# Designing a minibinder for a bacterial toxin-antitoxin repressor

The target is the cytotoxic translational repressor of a bacterial toxin-antitoxin stability system.

Target sequence: MKWIIETTKKAGKQLNKLPESARLAYFTLAKEMELYGPYRTNWQHYGKLKNSDDCYHCHIVSGKPTYVVCWEIQDKKLKILEVYYVGTHENVPY

Starting minibinder: DAYEKIFKEFKEAFRSAPGSTDAQVSIFEEFAEKFKEEAKKKGVSDKAFKNADTFANRMMTLIRAMSSEEAVEFMSQFSVKSFISLLQ

Computed backbone of the complex, before any changes:
Amino acid sequence: MKWIIETTKKAGKQLNKLPESARLAYFTLAKEMELYGPYRTNWQHYGKLKNSDDCYHCHIVSGKPTYVVCWEIQDKKLKILEVYYVGTHENVPY
Amino acid sequence: DAYEKIFKEFKEAFRSAPGSTDAQVSIFEEFAEKFKEEAKKKGVSDKAFKNADTFANRMMTLIRAMSSEEAVEFMSQFSVKSFISLLQ
């Protein structure tokens, strides 16, 4: 069963502004999550966010700037997660 | 430019191989090899090559896990600039 990858309106706008390498990295991560789920230990700095109800993050591009993706598991039974941030490390919502 | 020619040939071949993700993986692997050969002429760092190899392996794994039609649609999201940017 594939996971459903939802995107908030804010994250959708952020995706449109990504440089090309970050776009490639994001869509690779998103396809991985669709096929294999939200637990992406094979991505840099992957982890559950503290004081969160199933929110996770990882770095998709290391450099200046570093790009980060944040997602929340919405429903484990229906396999739904939502990406709510795609942007630079300096502006992360955590 | 040489990157653009390599990418154009890749996209044409990748679209023309519907129904076989084994063929699409081979086409992607050949593309990645030609792209790295071109980057080598431009003095791209060893670290950039390692990053590119990591992404190439992820991409081949994903292509194997998709239908051929899904793989074509997935690849249509990217331009030659997407892949050049990985080498920086």
């Amino acid at each position: 069963m594939k996971w459903i990858i939802e995107t908030t309106k804010k994250a959708g706008k952020q995706l449109n502004k990504l440089p090309e390498s970050a776009r490639l990295a994001y869509f690779t991560l998103a396809k991985e999550m669709e096929l294999y789920g939200p637990y992406r230990t094979n991505w840099q700095h992957y982890g559950k966010l503290k004081n969160s109800d199933d929110c996770y993050h990882c770095h998709i591009v290391s450099g200046k700037p570093t790009y980060v993706v944040c997602w929340e598991i919405q429903d484990k039974k229906l396999k739904i997660l939502e990406v709510y941030y795609v942007g630079t490390h300096e502006n992360v919502p955590y | 430019d040489a990157y653009e020619k390599i990418f154009k040939e890749f996209k044409e071949a990748f679209r023309s191989a519907p129904g076989s993700t084994d063929a699409q993986v081979s086409i992607f692997e050949e593309f990645a090899e030609k792209f790295k050969e071109e980057a080598k002429k431009k003095g791209v760092s060893d670290k950039a090559f390692k990053n590119a190899d990591t992404f190439a392996n992820r991409m081949m794994t994903l292509i194997r896990a998709m239908s051929s039609e899904e793989a074509v649609e997935f690849m249509s999201q990217f331009s030659v600039k997407s892949f050049i940017s990985l080498l920086q």

Every structure and binding outcome here is a computer prediction, not a measurement.

## Along the target's helix, from Glu20 to Tyr36

How should we class the first edit, the binder's serine 82 to glycine: does it raise affinity, lower it or do neither? Neither, by prediction, so the starting sequence remains the working design. Ser82, in the binder's fifth helix, hydrogen-bonds to the target's Glu20 and rests against Leu24. Glycine only grazes them, which suggests that this hydrogen bond contributes little.

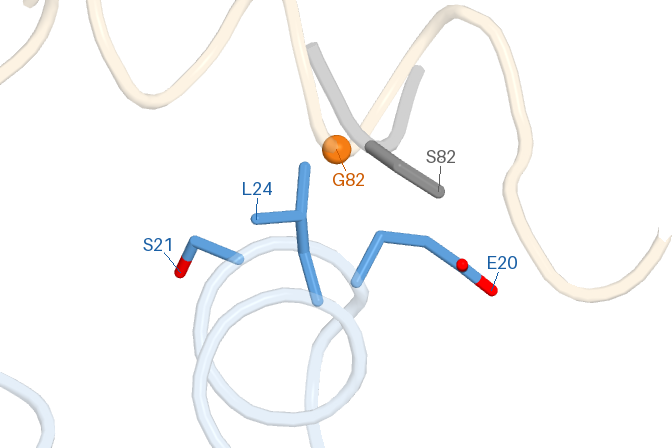
Serine 82 to glycine near the target's Glu20, Ser21 and Leu24, with the old side chain in gray, the new in orange and target residues in blue. Each close-up shows one of several predicted models, with close polar atoms joined by dashes; some don't hold up in repeat predictions, and the text doesn't count them.

Do leucine 62 to valine and serine 85 to methionine, made together, leave binding unchanged? No, predicted binding goes down, and both are dropped. In the third helix, Leu62 lies against the target's Thr28, Lys31 and Glu32. The shorter valine trades Thr28 for Leu35, and the binder's Arg58 loses Thr28 too. Met85, in the fifth helix, touches the target's Ser21 just as serine does. Either edit could be responsible.

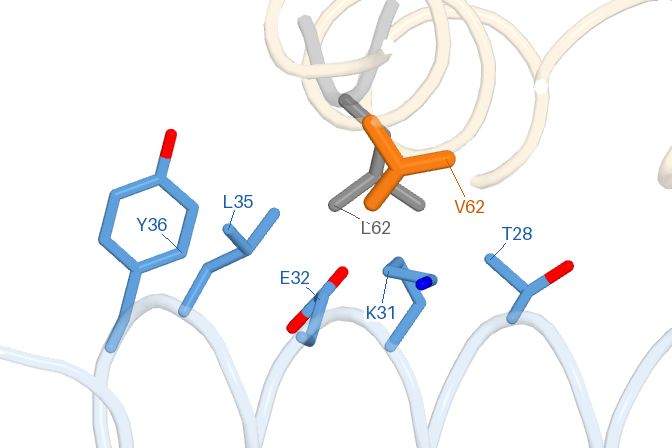
Leucine 62 to valine beside the target's Thr28, Lys31, Glu32, Leu35 and Tyr36.

Does methionine 59 to isoleucine make a better binder than the working design? Yes, a far better one in the prediction, and it becomes the new working design. Both side chains only skim the target's Leu24 and Thr28 from the third helix, so their own contacts don't explain the gain. The binder's Phe55 does pick up Leu24, while its Phe74 lets go of Phe27. Perhaps the stiffer, branched isoleucine settles its neighbours into a better fit.

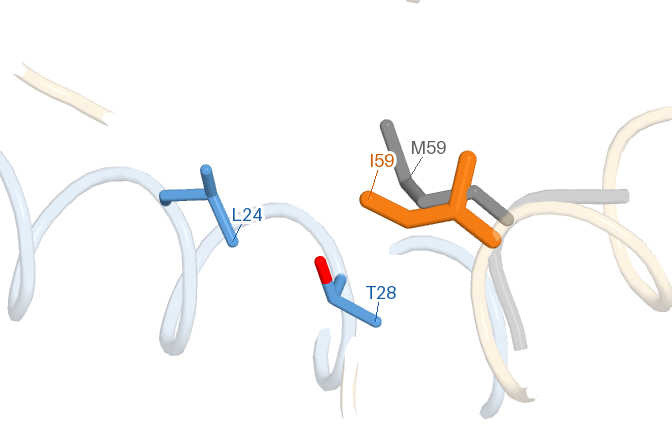
Methionine 59 to isoleucine near the target's Leu24 and Thr28.

## Phe27, Lys31 and the nearby rim

Is phenylalanine 74 to tyrosine helpful, harmful or neutral? Harmful to predicted affinity, so Phe74 stays. This fourth-helix ring lies against the target's Lys31. Tyrosine keeps that contact and adds a hydrogen bond to Thr28, but the binder's Glu70 ends up near the target's like-charged Glu34. That repulsion, or the cost of stripping water from a hydroxyl, may outweigh the new bond.

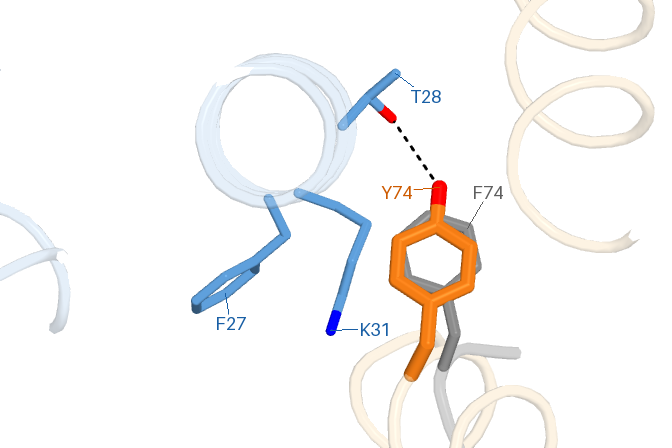
Phenylalanine 74 to tyrosine with the target's Phe27, Thr28 and Lys31.

Does binding hold steady with glutamine 77 to arginine plus phenylalanine 78 to tyrosine? No, computed binding falls sharply, and neither is kept. Gln77, in the fourth helix, leans on the target's Phe27, which arginine hardly reaches. In the following loop, Tyr78 covers the target's Leu24 and Phe27 as phenylalanine does. The lost contact and the added hydroxyl are both suspects, and this step can't separate them.

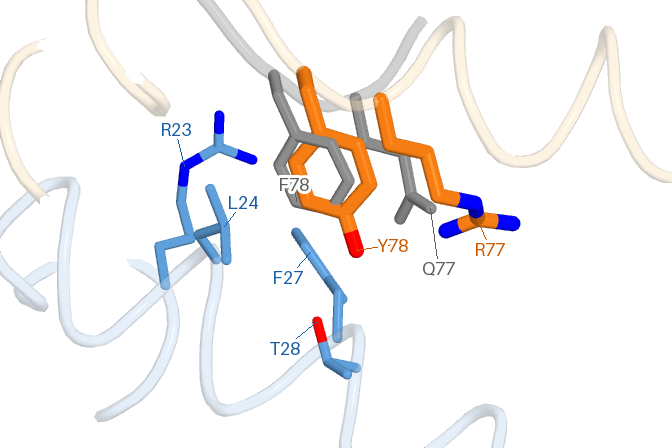
Glutamine 77 to arginine and phenylalanine 78 to tyrosine by the target's Arg23, Leu24, Phe27 and Thr28.

Would alanine 65 to glycine improve on the working design? No, the two are predicted to be on par, and alanine stays. Late in the third helix, either residue just brushes the target's Leu35 and Tyr36, so there is little to lose. The binder's Lys81 also slips off the target's Glu20, with no evident cost.

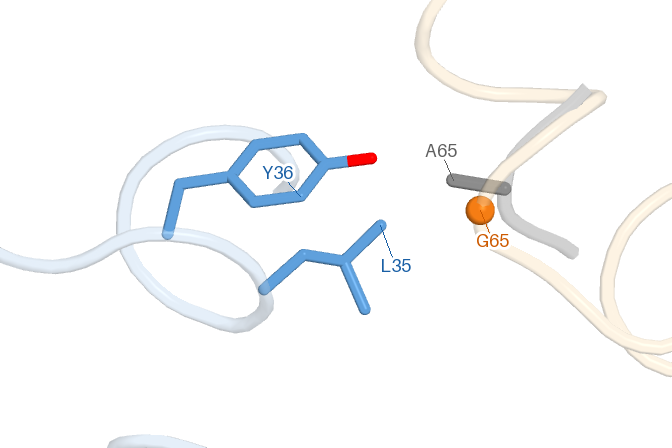
Alanine 65 to glycine near the target's Leu35 and Tyr36.

## Leu24 and the surfaces around it

Where does phenylalanine 55 to tryptophan fall: gain, loss or no change? It is a predicted loss and is set aside. Both rings reach from the third helix to the target's Leu24, Ala25, Thr28 and Trp43. With tryptophan, though, the binder's Arg58 loses its contact with Thr28 and its salt bridge to Glu32, and the binder's Glu70 approaches Glu34. The bulkier ring seems to disturb the surrounding fit.

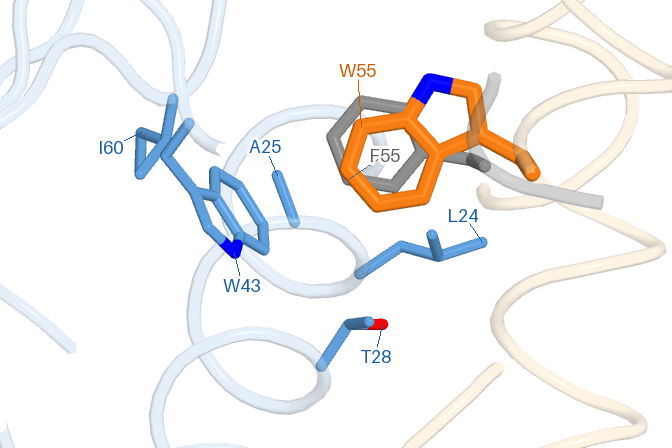
Phenylalanine 55 to tryptophan among the target's Leu24, Ala25, Thr28, Trp43 and Ile60.

Is binding the same after lysine 81 to glutamate? Yes, essentially unchanged in the model, and lysine is retained. Lys81, in the fifth helix, touches the target's Glu20, while glutamate makes only glancing contact. Reversing a charge beside an acid might seem costly, but lysine forms no salt bridge here, and water probably screens the charges.

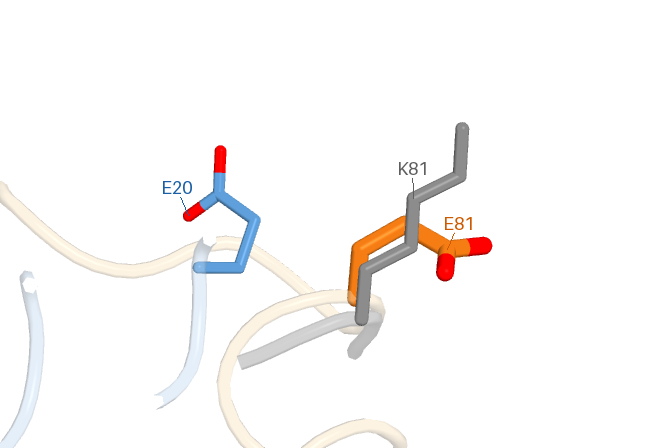
Lysine 81 to glutamate next to the target's Glu20.

Do phenylalanine 74 to glutamate and phenylalanine 83 to methionine together give a stronger binder? No, a far poorer one by prediction, so both rings stay. Glu74 forms a salt bridge with the target's Lys31 and touches Phe27, but Met83 retains little of Phe83's contact with Leu24. The binder's Phe55 also loses Leu24, and its Gln77 loses Phe27. Whichever edit matters more, the salt bridge doesn't rescue the pair.

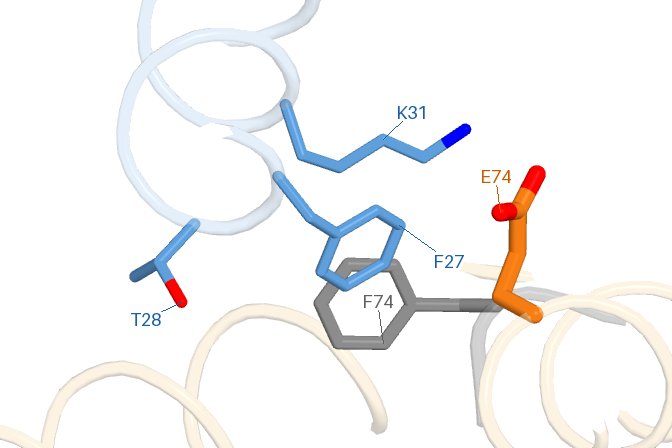
Phenylalanine 74 to glutamate with the target's Phe27, Thr28 and Lys31.

What about phenylalanine 83 to leucine alone: favourable, unfavourable or neutral? Strongly unfavourable for predicted affinity, and it is discarded. Phe83 reaches the target's Leu24 from the fifth helix, while leucine, like methionine, scarcely gets there. The binder's Ser82 also loses its hydrogen bond to Glu20, though the first step suggests that matters little. Being hydrophobic is apparently not enough here without the ring's size and shape.

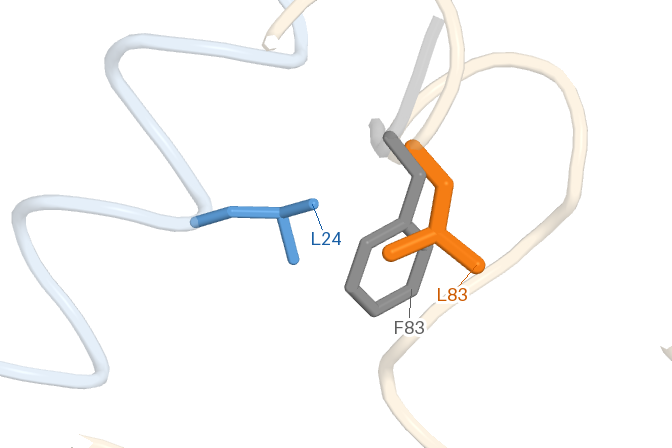
Phenylalanine 83 to leucine opposite the target's Leu24.

## From Glu20 and Ser21 across to Trp43

Does serine 85 to glutamate leave binding where it is? No, predicted binding goes up, and Glu85 joins Ile59 in the working design. Serine simply touches the target's Ser21. Glutamate lies against both Glu20 and Ser21 and hydrogen-bonds to their backbone. These residues begin a helix, where backbone NH groups lack partners, so the carboxylate probably acts as a cap.

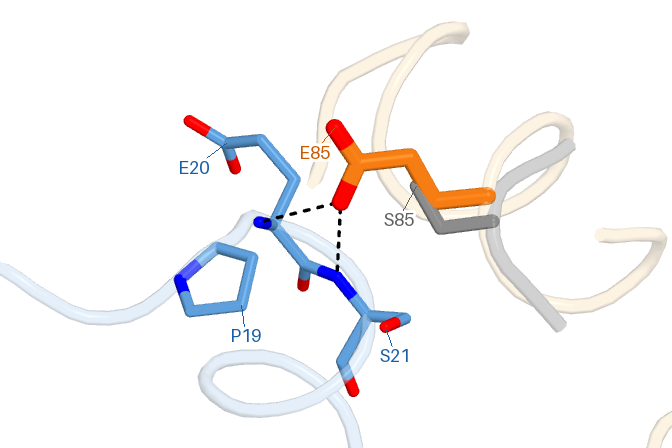
Serine 85 to glutamate beside the target's Pro19, Glu20 and Ser21.

Is the binder any better with phenylalanine 78 to tyrosine on its own? No, it is predicted to be poorer, and phenylalanine stays. Tyrosine keeps the contacts with the target's Leu24 and Phe27 and adds a hydrogen bond to Thr28. As at position 74, that bond comes with a net loss, suggesting that this patch prefers a nonpolar ring. The hydroxyl may thus explain part of the earlier drop alongside Arg77.

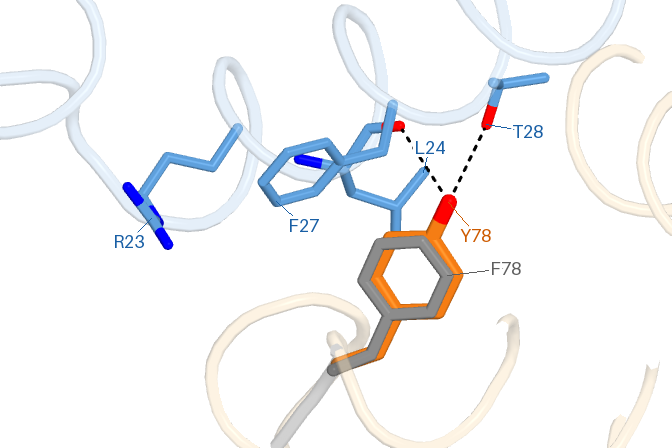
Phenylalanine 78 to tyrosine with the target's Arg23, Leu24, Phe27 and Thr28.

How do phenylalanine 55 to serine and serine 82 to asparagine rate as a pair: stronger, weaker or level? Much weaker in the prediction, so neither goes forward. Ser55 gives up all of the ring's contacts with the target's Leu24, Ala25, Thr28 and Trp43. Asn82 keeps serine's contacts and adds a hydrogen bond to the backbone of the target's Glu20. The missing ring is the likelier cause, although the edits aren't tested apart.

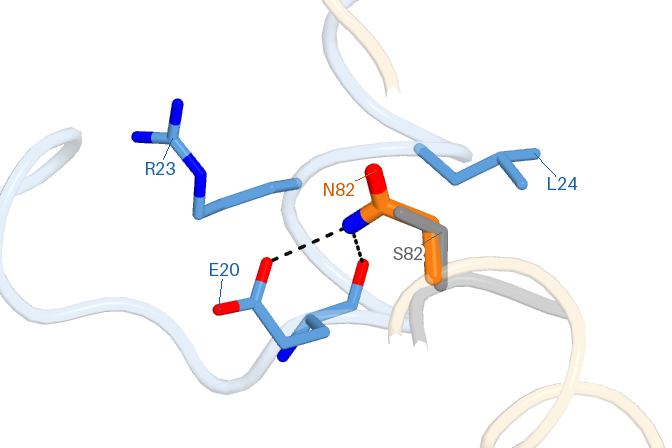
Serine 82 to asparagine near the target's Glu20, Arg23 and Leu24.

Is binding unaffected by alanine 52 to valine together with phenylalanine 55 to tyrosine? No, modelled binding rises, and both enter the working design. Tyr55 preserves the ring's contacts and adds a hydrogen bond to the backbone of the target's Ile60, while the binder's Ser82 loses its bond to Glu20. Position 52, also in the third helix, makes no lasting contact with the target either way. The new bond is an appealing explanation, but valine could be helping from within the binder.

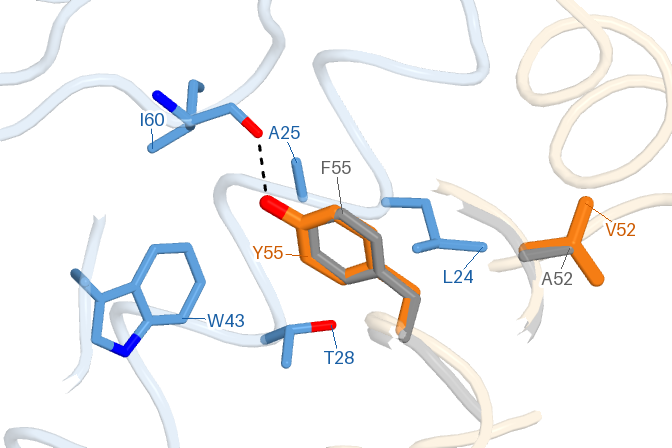
Alanine 52 to valine and phenylalanine 55 to tyrosine, with the target's Leu24, Ala25, Thr28, Trp43 and Ile60.

Does tyrosine 55 to glutamine beat the working design? No, it is expected to bind more weakly, and tyrosine stays. Glutamine still meets the target's Leu24 and Ala25 but loses Thr28, Trp43 and the bond to Ile60. The salt bridge from the binder's Arg58 to Glu32 goes too, as it does with tryptophan. A six-membered ring appears to fit this site best.

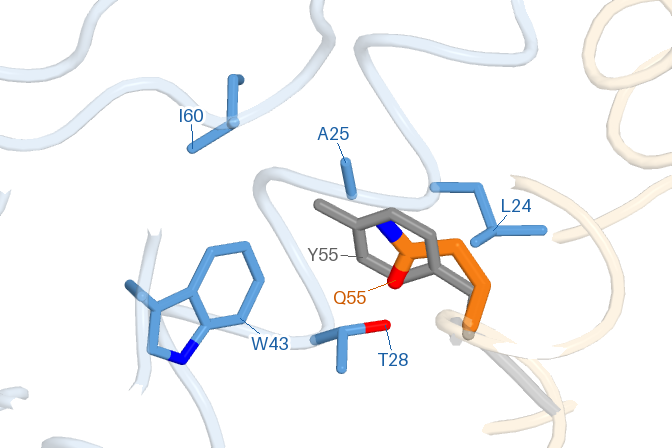
Tyrosine 55 to glutamine among the target's Leu24, Ala25, Thr28, Trp43 and Ile60.

Does glutamate 85 to lysine enhance affinity, reduce it or make no difference? It greatly reduces predicted affinity, so Glu85 remains. Lysine touches the target's Ser21 but loses both backbone hydrogen bonds, and the return of the bond from the binder's Ser82 to Glu20 doesn't compensate. This fits the capping idea: lysine can't accept those bonds, and a positive charge is poorly suited to the start of a helix.

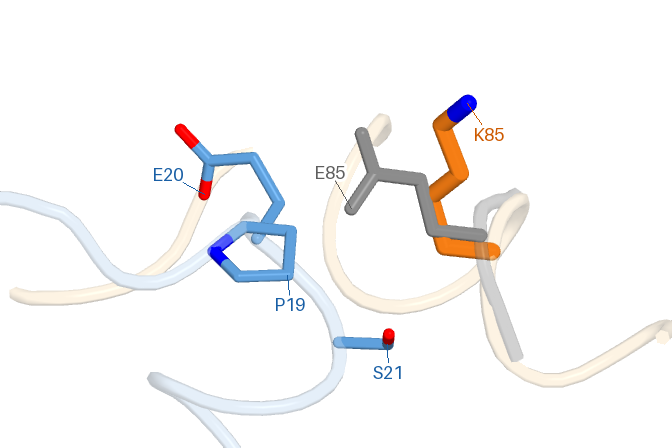
Glutamate 85 to lysine beside the target's Pro19, Glu20 and Ser21.

## The flanks at Lys31 and Glu20

Can methionine 66 to arginine be made without changing binding? No, computed binding declines, and the edit is dropped. Met66, in the loop after the third helix, lies against the target's Lys31. Arginine leaves it for Leu35 and Lys2, bringing two positive charges close together. Repulsion and the lost Lys31 contact may both contribute.

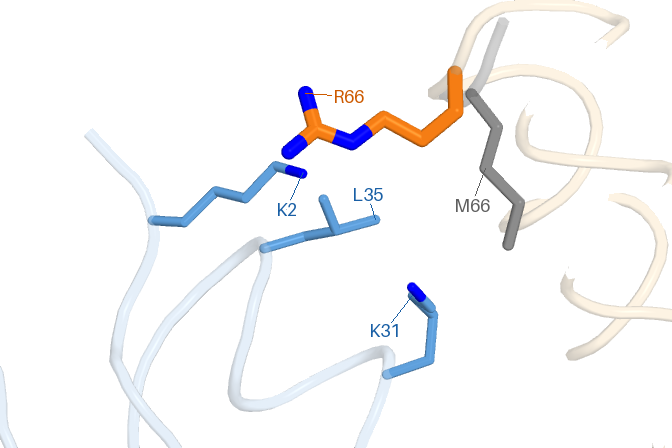
Methionine 66 to arginine with the target's Lys2, Lys31 and Leu35.

Is the version with lysine 81 to leucine the better binder? No, the prediction puts them level, and the working design stands. Leucine rests against the target's Glu20 much as lysine does. With positive, negative and nonpolar side chains faring alike, this position seems to have little influence.

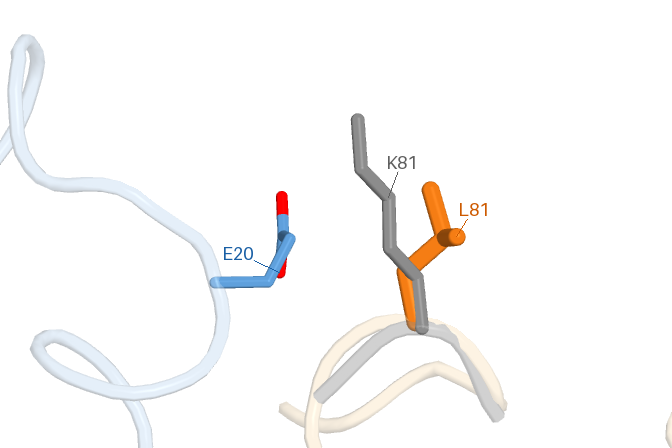
Lysine 81 to leucine next to the target's Glu20.

Is leucine 62 to isoleucine a gain, a loss or neutral? Neutral for predicted affinity, so leucine is kept. Isoleucine holds the target's Lys31 and exchanges Thr28 and Glu32 for Leu35, while the binder's Phe74 regains Phe27. Valine also loses Thr28, so that change alone is unlikely to explain the earlier drop. Valine's smaller size or the accompanying Met85 may be the reason.

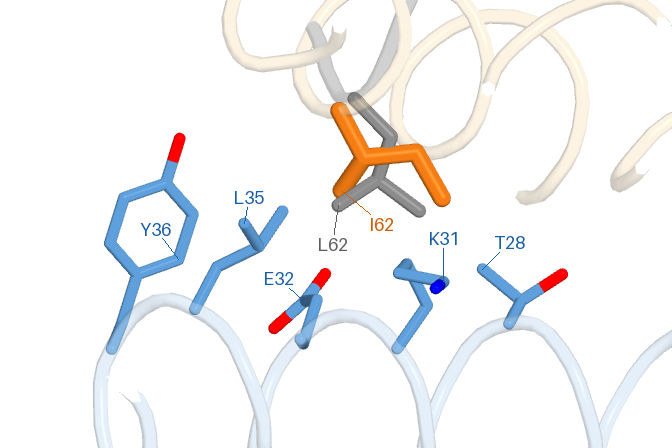
Leucine 62 to isoleucine beside the target's Thr28, Lys31, Glu32, Leu35 and Tyr36.

## What this target wants from a binder

The best design overall carries Val52, Tyr55, Ile59 and Glu85. It is predicted to bind far better than the starting sequence, with a confidently modelled interface.

Its sequence: DAYEKIFKEFKEAFRSAPGSTDAQVSIFEEFAEKFKEEAKKKGVSDKAFKNVDTYANRIMTLIRAMSSEEAVEFMSQFSVKSFIELLQ

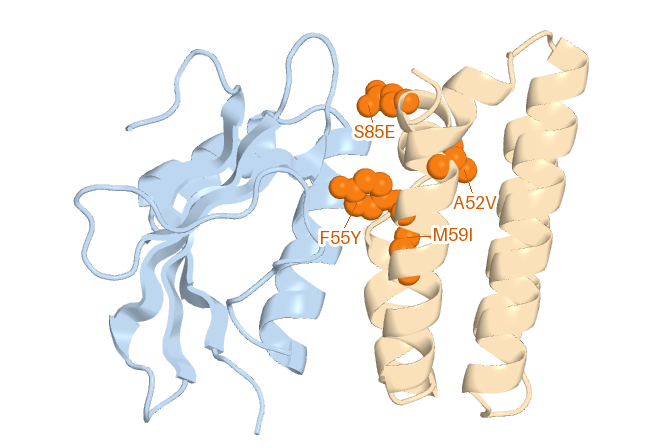
The final complex, with the target in pale blue, the binder in pale orange and side chains that differ from the start as orange spheres.

The predictions favour a binder that covers the target's Leu24, Phe27, Thr28 and Lys31 with well-fitted nonpolar side chains. That means phenylalanine at binder positions 74, 78 and 83, leucine or isoleucine at 62, and methionine over arginine at 66. Isoleucine is strongly preferred to methionine at 59, despite little direct contact.

The favoured polar additions reach the target's backbone: Glu85 at Glu20 and Ser21, and Tyr55, tested only alongside Val52, at Ile60. The binder's Arg58 and Glu70 form salt bridges to the target's Glu32 and Lys2, though neither is edited directly. Positions 65, 81 and 82 look tolerant.

The predictions argue against hydroxyls on rings 74 and 78, smaller side chains at 83, tryptophan or a non-aromatic residue at 55, and positive charge at 66 or 85.